Reading a nanobody interface through its substitutions

The starting design is a 125-residue nanobody set against an Actinomycetes target, a bacterial spore germination immunoglobulin-like domain-containing protein. All structures and binding outcomes here are computed predictions rather than measurements.

Target sequence: MASISTLSVTGTASTREKVALPDGGVLTVKLVSPDGEVLAASASVAGDGPTPFELSVDAALVPDPDTLRLWAMLRTDVGVWGTPELVTVREELQLSRVDA

Starting nanobody: QVQLQESGGGLVQAGGSLRLSCTTSGFSISTNIMSWFRQAPGEEREFVGEIWPGGGSTRYADSVKGRFTISRDNAKNTFYLQMNSLKTEDTAVYYCARLNYTINPGNRSPTADPWGQGTQVTVSS

Modelled complex:
């Protein structure tokens, strides 16, 4: 009885640098429209290595899937990594150090 | 019950035109990704095109781009495939389907649920 099409995005995020990360970090990923509206968001507990994420949105909220972007941020006790600019939808996010 | 029914198939000469219809019940096309696929004998089903519910954005396989057009009539819960400049290689059973998309490591994968019964299109030279 599925009544609505969905777009789901699954993947992993990891730091660009090879660093040991402590337990208890938090990865936030957002699916963002070209107008800047957040269409979906997730938060995951992060540890050492790639952190999985999953987002889902009703297809009716998506005017054109090719225009969607991702934003991500990983907050840990040893630093903050993220996407300095919005990136195209992809399965593997490489995060750059962004804390200043 | 979710149902899709294709119609409008037939025999047409190369260079000709044909319009397929897909009438749906049990769900609204206005909130769903709707698609056309085709299958020639001995081959896998091949994506033809899709229409998204929000802004009505369409996408097409390269082999049909510029010749085929998808449209919809939400009030009739029906969507269409207008096929122009038909070639013999367009001969196939055409299916309509409702899609979900998943993007995961290494791939973008549509999942069809459900499929229609299919309608035969035969293009003669």
């Amino acid at each position: 009885m599925a009544s609505i099409s969905t777009l789901s995005v699954t993947g992993t995020a990891s730091t660009r640098e090879k660093v040991a990360l402590p337990d208890g970090g938090v990865l936030t990923v957002k699916l963002v429209s070209p107008d800047g509206e957040v269409l979906a968001a997730s938060a995951s507990v992060a540890g050492d290595g790639p952190t999985p994420f999953e987002l889902s949105v009703d297809a009716a909220l998506v005017p054109d899937p090719d225009t969607l972007r991702l934003w991500a941020m990983l907050r840990t006790d040893v630093g903050v990594w993220g996407t300095p600019e919005l990136v195209t939808v992809r399965e593997e996010l490489q995060l750059s150090r962004v804390d200043a | 019950q979710v149902q899709l029914q294709e119609s409008g198939g037939g025999l047409v000469q190369a260079g000709g035109s044909l319009r397929l219809s897909c009438t749906t019940s049990g769900f609204s096309i206005s909130t769903n990704i709707m698609s056309w696929f085709r299958q020639a004998p001995g081959e896998e089903r091949e994506f033809v095109g899709e229409i998204w519910p929000g802004g009505g954005s369409t996408r097409y396989a390269d082999s049909v781009k510029g010749r085929f057009t998808i449209s919809r009539d939400n009030a009739k819960n029906t969507f269409y495939l207008q096929m122009n400049s038909l070639k013999t290689e367009d001969t196939a059973v055409y299916y309509c389907a409702r899609l979900n998309y998943t993007i995961n490591p290494g791939n973008r994968s549509p999942t069809a649920d459900p499929w229609g019964q299919g309608t035969q299109v035969t293009v003669s030279s």

Residues are numbered sequentially along each chain, not by an antibody scheme. Two of the binder's loops, CDR1 and CDR3, hydrogen bond along the target strand that begins at Ser5. In CDR2, Trp52 and Pro53 rest against the target's helix and loop region from Ala59 to Pro65, while binder Arg59 and Arg108 form salt bridges with target Asp66.

Each variant carries substitutions in the binder and is compared with the baseline, the best design so far. Substitutions carry forward only when their variant becomes the baseline.

Problem: What does I103Q/R108Y do?

Solution: Predicted binding is far weaker, and the binder cannot be placed reliably. In the baseline, Ile103 lies against target Leu7 and Val9, and Arg108 pairs with target Asp66. Losing either the hydrophobic contact or the charge could be responsible.

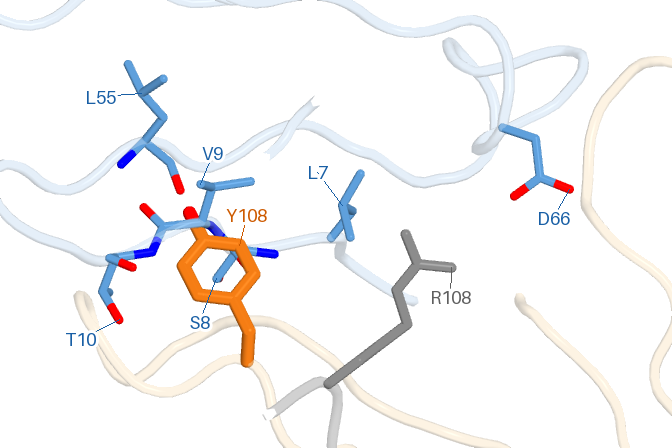
R108Y overlaid on the baseline pose near target Leu7 and Asp66, with the old side chain gray, the new one orange and target residues blue. Throughout, dashed lines are the polar contacts of just the one model drawn; a bond that most other predictions lack is treated as absent in the text.

Problem: How does T102Y/P105D fare?

Solution: Predicted binding is essentially unchanged, so the baseline stays. Tyr102 makes fuller contact with target Ser8 and Thr10 than threonine does. Asp105 hydrogen bonds to the backbone of target Glu91 but brings two negative charges together, which may offset the gains. Binder Trp52 also loses target Val62.

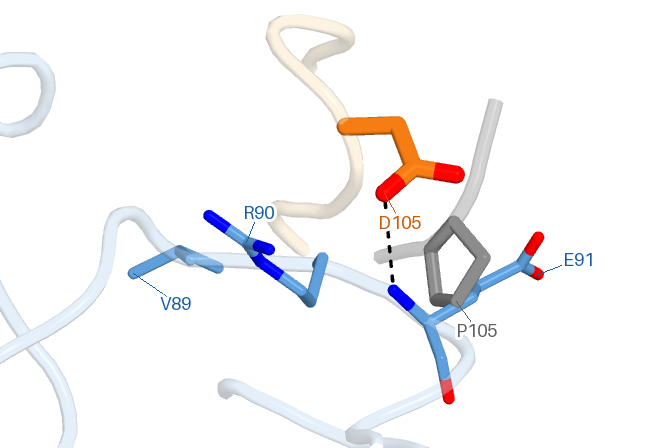
P105D beside target Val89, Arg90 and Glu91, with the old binder overlaid on the new pose.

Problem: What follows from G54Y/G106N?

Solution: The predicted effect is negative. Tyr54 turns glycine's glancing contact into packing against target Ala60, Val62 and Pro63, and Asn106 just reaches target Glu91. These added contacts do not explain the loss; perhaps one of the loops needs its glycine's flexibility.

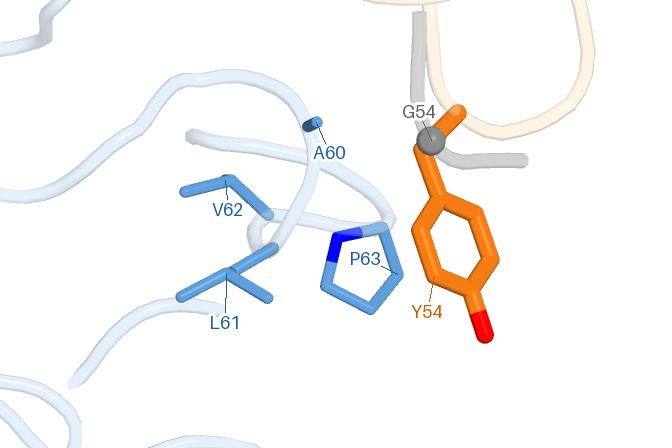
G54Y beside target Ala60 through Pro63.

Problem: How does G55S/N100R compare?

Solution: It is computed to be unfavorable, with an uncertain placement. Baseline Gly55 only grazes target Pro63, whereas Asn100 hydrogen bonds to both the backbone and side chain of target Thr6. Arginine may be too long to reproduce those bonds.

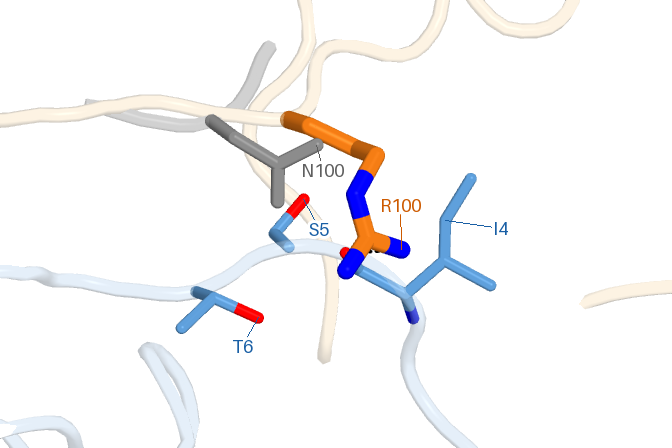
N100R near target Ile4, Ser5 and Thr6.

Problem: What happens with G55S/S57R/I103Q?

Solution: This variant is predicted to strengthen binding and becomes the baseline. Arg57 keeps serine's contact with target Asp64 and adds a salt bridge, although binder Arg59 loses its bridge to Asp66. Gln103 retains the backbone pairing with target Ser8 and trades Leu7 for Val89, while binder Arg108 picks up Leu7. Ser55 remains peripheral. The new charge pair is a plausible cause, though not isolated. Since Gln103 is tolerated here, suspicion for the first variant shifts toward R108Y.

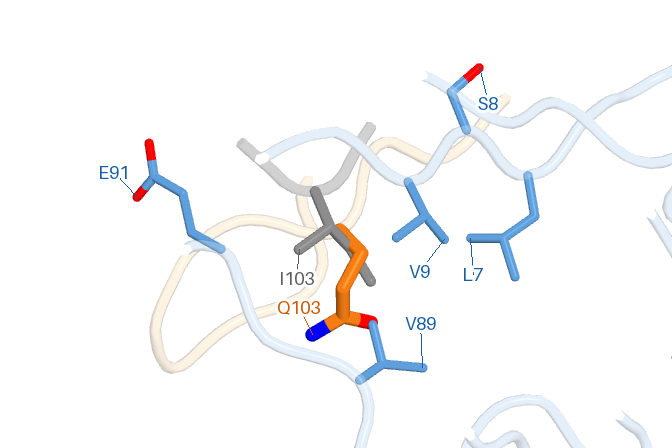
I103Q among target Leu7, Ser8, Val9 and Val89.

Problem: What is the effect of R57S/N100D?

Solution: The predicted effect is strongly negative, and no dependable complex emerges. Serine cannot keep the salt bridge to target Asp64, and aspartate lacks the amide donor that Asn100 offers the backbone of target Thr6. The starting design manages with Ser57, so N100D probably contributes.

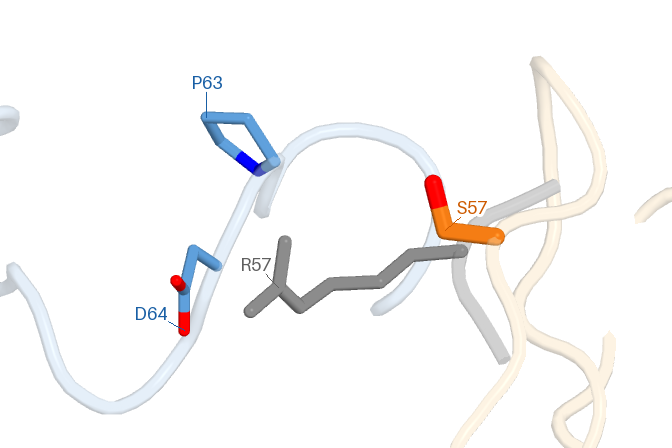
R57S overlaid on the baseline pose near target Pro63 and Asp64.

Problem: How does N32H/R57L perform?

Solution: Predicted binding is much weaker, with the arrangement unresolved. Leucine has no charge to offer target Asp64, and histidine's ring may not fit where Asn32 hydrogen bonds to target Ser3 and Ser5. The two effects cannot be separated.

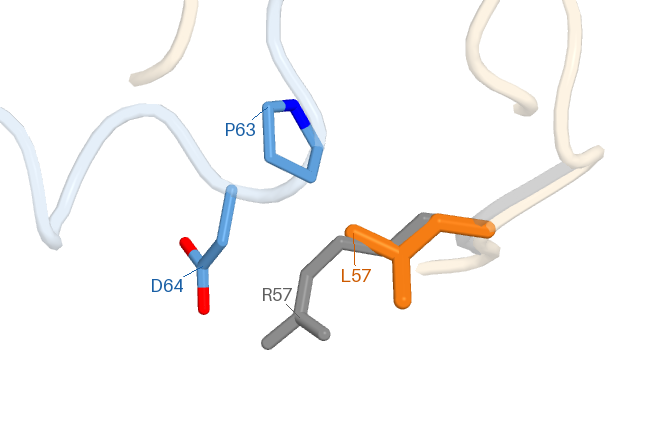
R57L overlaid on the baseline pose beside target Pro63 and Asp64.

Problem: What comes of F27W/S55Y?

Solution: The pair is computed to be favorable, and both substitutions enter the baseline. Trp27 reaches target Ser3, where phenylalanine has no lasting contact. Tyr55 spreads across target Leu61, Val62 and Pro63, a nonpolar patch that serine hardly reaches. Either larger ring could help by covering more surface.

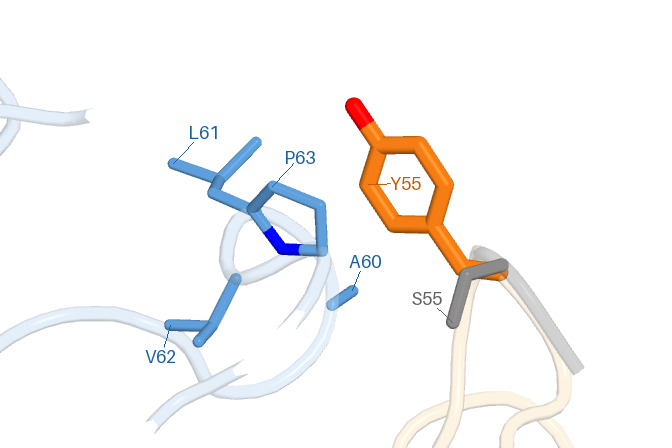
S55Y beside target Leu61, Val62 and Pro63.

Problem: What does W52G/G54Y do?

Solution: It is predicted to weaken binding greatly, leaving no trustworthy placement. Glycine removes the ring that covers target Ala59, Val62 and Pro65. Tyr54, already part of an unfavorable variant, apparently cannot compensate.

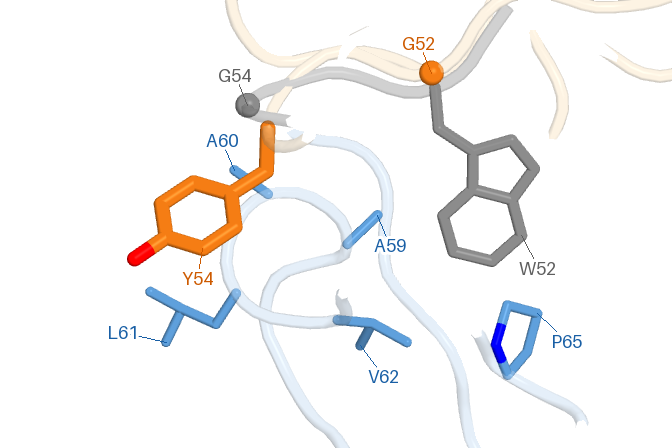
W52G/G54Y overlaid on the baseline pose near target Ala59, Ala60, Val62 and Pro65.

Problem: How does L99A/T102N fare?

Solution: Predicted binding is weaker. Ala99 keeps the backbone hydrogen bond to target Ser5, while Asn102 loses threonine's faint contact with target Thr10. Binder Trp52 gains contacts, but binder Thr31 loses its hold on target Ser3, Ile4 and Ser5, suggesting that CDR1 loosens.

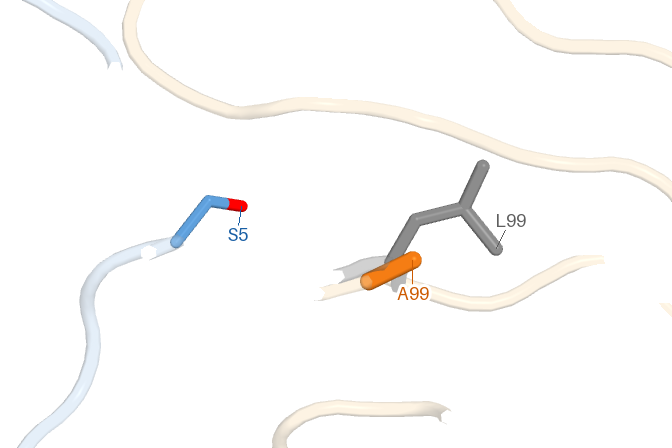
L99A beside target Ser5.

Problem: What happens with P53F alone?

Solution: It is computed to be highly unfavorable, and the binder's position becomes uncertain. Pro53 fits against target Ala59 and Ala60. Phenylalanine may crowd this helix, and it also removes proline's restraint on the loop.

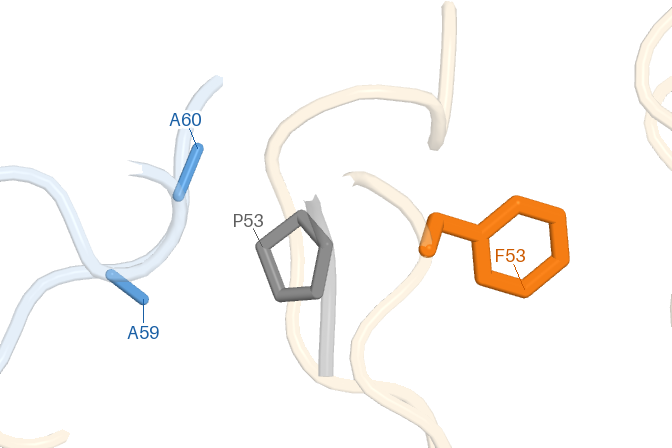
P53F overlaid on the baseline pose at target Ala59 and Ala60.

Problem: How does P53T/Y55S/L99V compare?

Solution: Predicted binding is far weaker, without a reliable structure. The variant gives up both the proline against target Ala59 and Ala60 and the tyrosine over target Leu61 through Pro63. Valine could in principle keep the backbone bond to target Ser5. Given P53F, losing proline is a likely contributor.

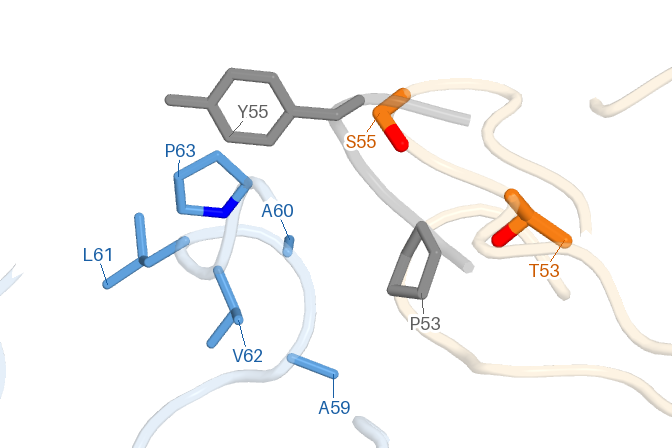
P53T/Y55S overlaid on the baseline pose along target Ala59 through Pro63.

Problem: What follows from I33L/Y101P/R108K?

Solution: The predicted effect is sharply negative, and the fit is unresolved. Tyr101 pairs its backbone with target Thr6 and Ser8, and proline lacks the amide hydrogen such pairing uses. The milder substitutions may also matter, since Ile33 contacts target Ser5 and Ala59, and Arg108 contacts target Leu7, Pro65 and Asp66.

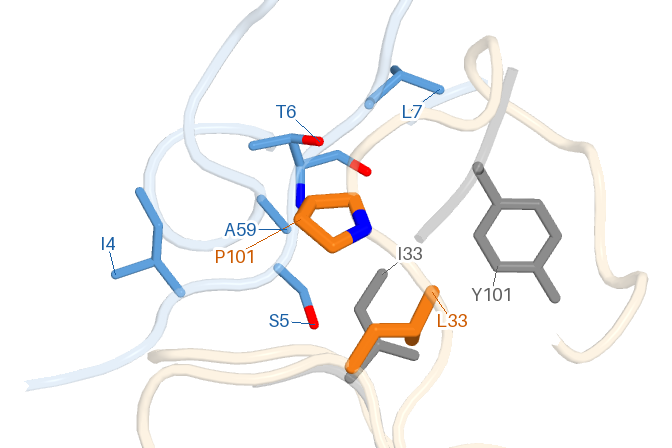
I33L/Y101P overlaid on the baseline pose near target Ser5, Thr6 and Ala59.

Problem: What is the effect of Y55S/N100R/P110Y?

Solution: The combination is predicted to weaken binding. Ser55 keeps only target Pro63 from tyrosine's patch, and Arg100 loses asparagine's hydrogen bonds to target Thr6. Position 110 makes no lasting contact either way. Binder Gln103 and Arg108 also lose packing, so the cost may be spread out.

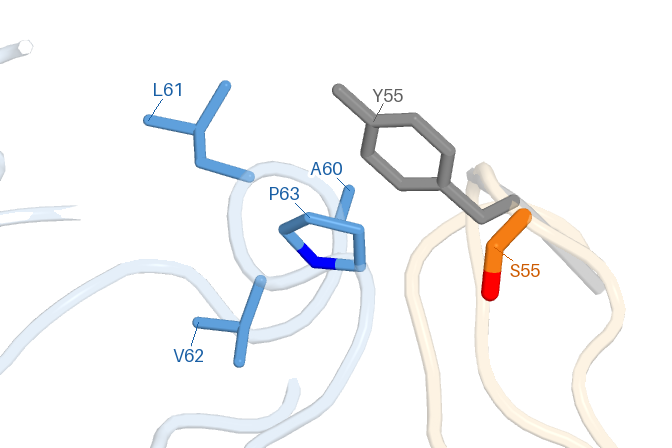
Y55S beside target Ala60 through Pro63.

Problem: What does Y101A do alone?

Solution: Predicted binding is much weaker, and the binder finds no dependable position. The contacts do not explain this, because alanine could make the same backbone bonds to target Thr6 and Ser8. The tyrosine ring may support the shape of CDR3.

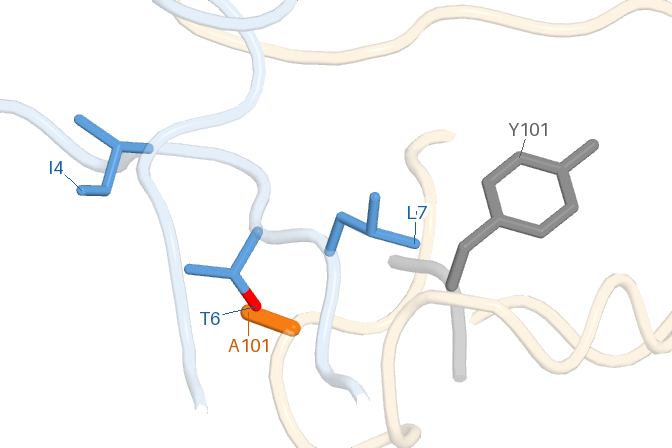
Y101A overlaid on the baseline pose near target Ile4, Thr6 and Leu7.

Problem: How does P105G perform alone?

Solution: Predicted binding is far stronger, and this variant becomes the baseline. Proline rests against target Glu91, whereas glycine only skims the surface. Its binder neighbor Asn104 now takes up Glu91 and hydrogen bonds to the backbone and side chain of target Thr10, although Gln103 loses target Val9. Glycine's flexibility probably lets the loop follow the strand farther.

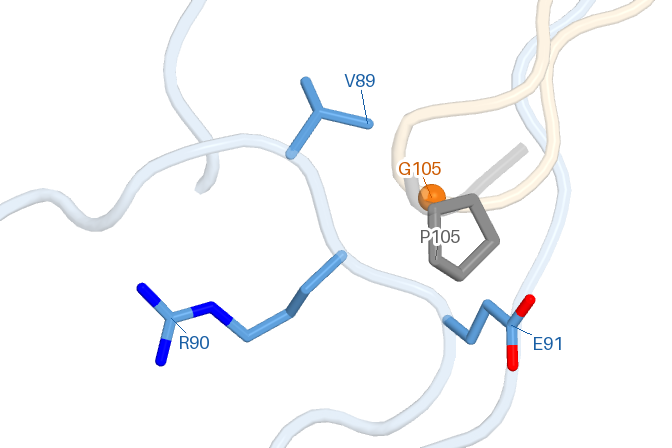
P105G near target Val89, Arg90 and Glu91.

Problem: What comes of N32S/Y101N?

Solution: It is computed to be very unfavorable, with the complex left in doubt. Serine may be too short for the bonds Asn32 makes to target Ser3 and Ser5. Position 101, paired with target Thr6 and Ser8, again loses its ring, which could be enough by itself.

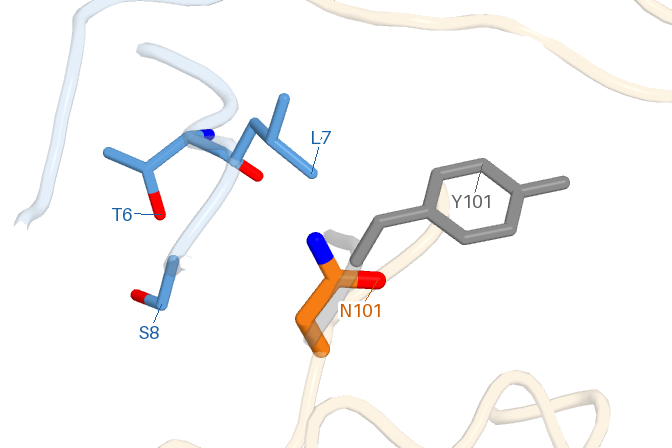
Y101N overlaid on the baseline pose beside target Thr6, Leu7 and Ser8.

The best design overall carries F27W/G55Y/S57R/I103Q/P105G. Its predicted binding is far stronger than the starting design's, and its interface is modelled with confidence.

Final nanobody: QVQLQESGGGLVQAGGSLRLSCTTSGWSISTNIMSWFRQAPGEEREFVGEIWPGYGRTRYADSVKGRFTISRDNAKNTFYLQMNSLKTEDTAVYYCARLNYTQNGGNRSPTADPWGQGTQVTVSS

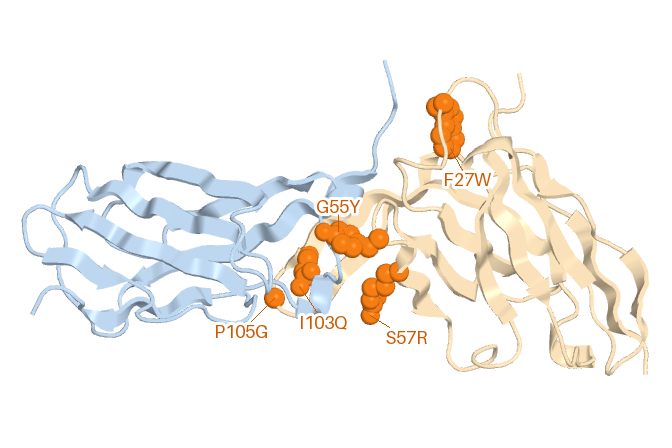
The final complex, with the target pale blue, the binder pale orange and side chains that differ from the start as orange spheres.

The predictions favor a binder that hydrogen bonds along the target from Ser3 to Thr10, using Thr31 through Ile33, Arg98 through Tyr101, Gln103 and Asn104. Along this stretch they favor asparagine at binder positions 32 and 100, tyrosine at 101 and flexible glycine at 105. Over the target's nonpolar patch from Ala59 to Pro65, they favor aromatic rings at binder positions 52 and 55 with compact proline at 53, plus arginines at 57 and 108 to meet target Asp64 and Asp66.

Only the preferences at 53, 101 and 105 rest on single substitutions; the others are inferred from combinations. The predictions argue against bulk at 53 or 54, stripping the rings from 52, 55 or 101, disturbing the strand's hydrogen bonds, and removing the positive charges at 57 and 108.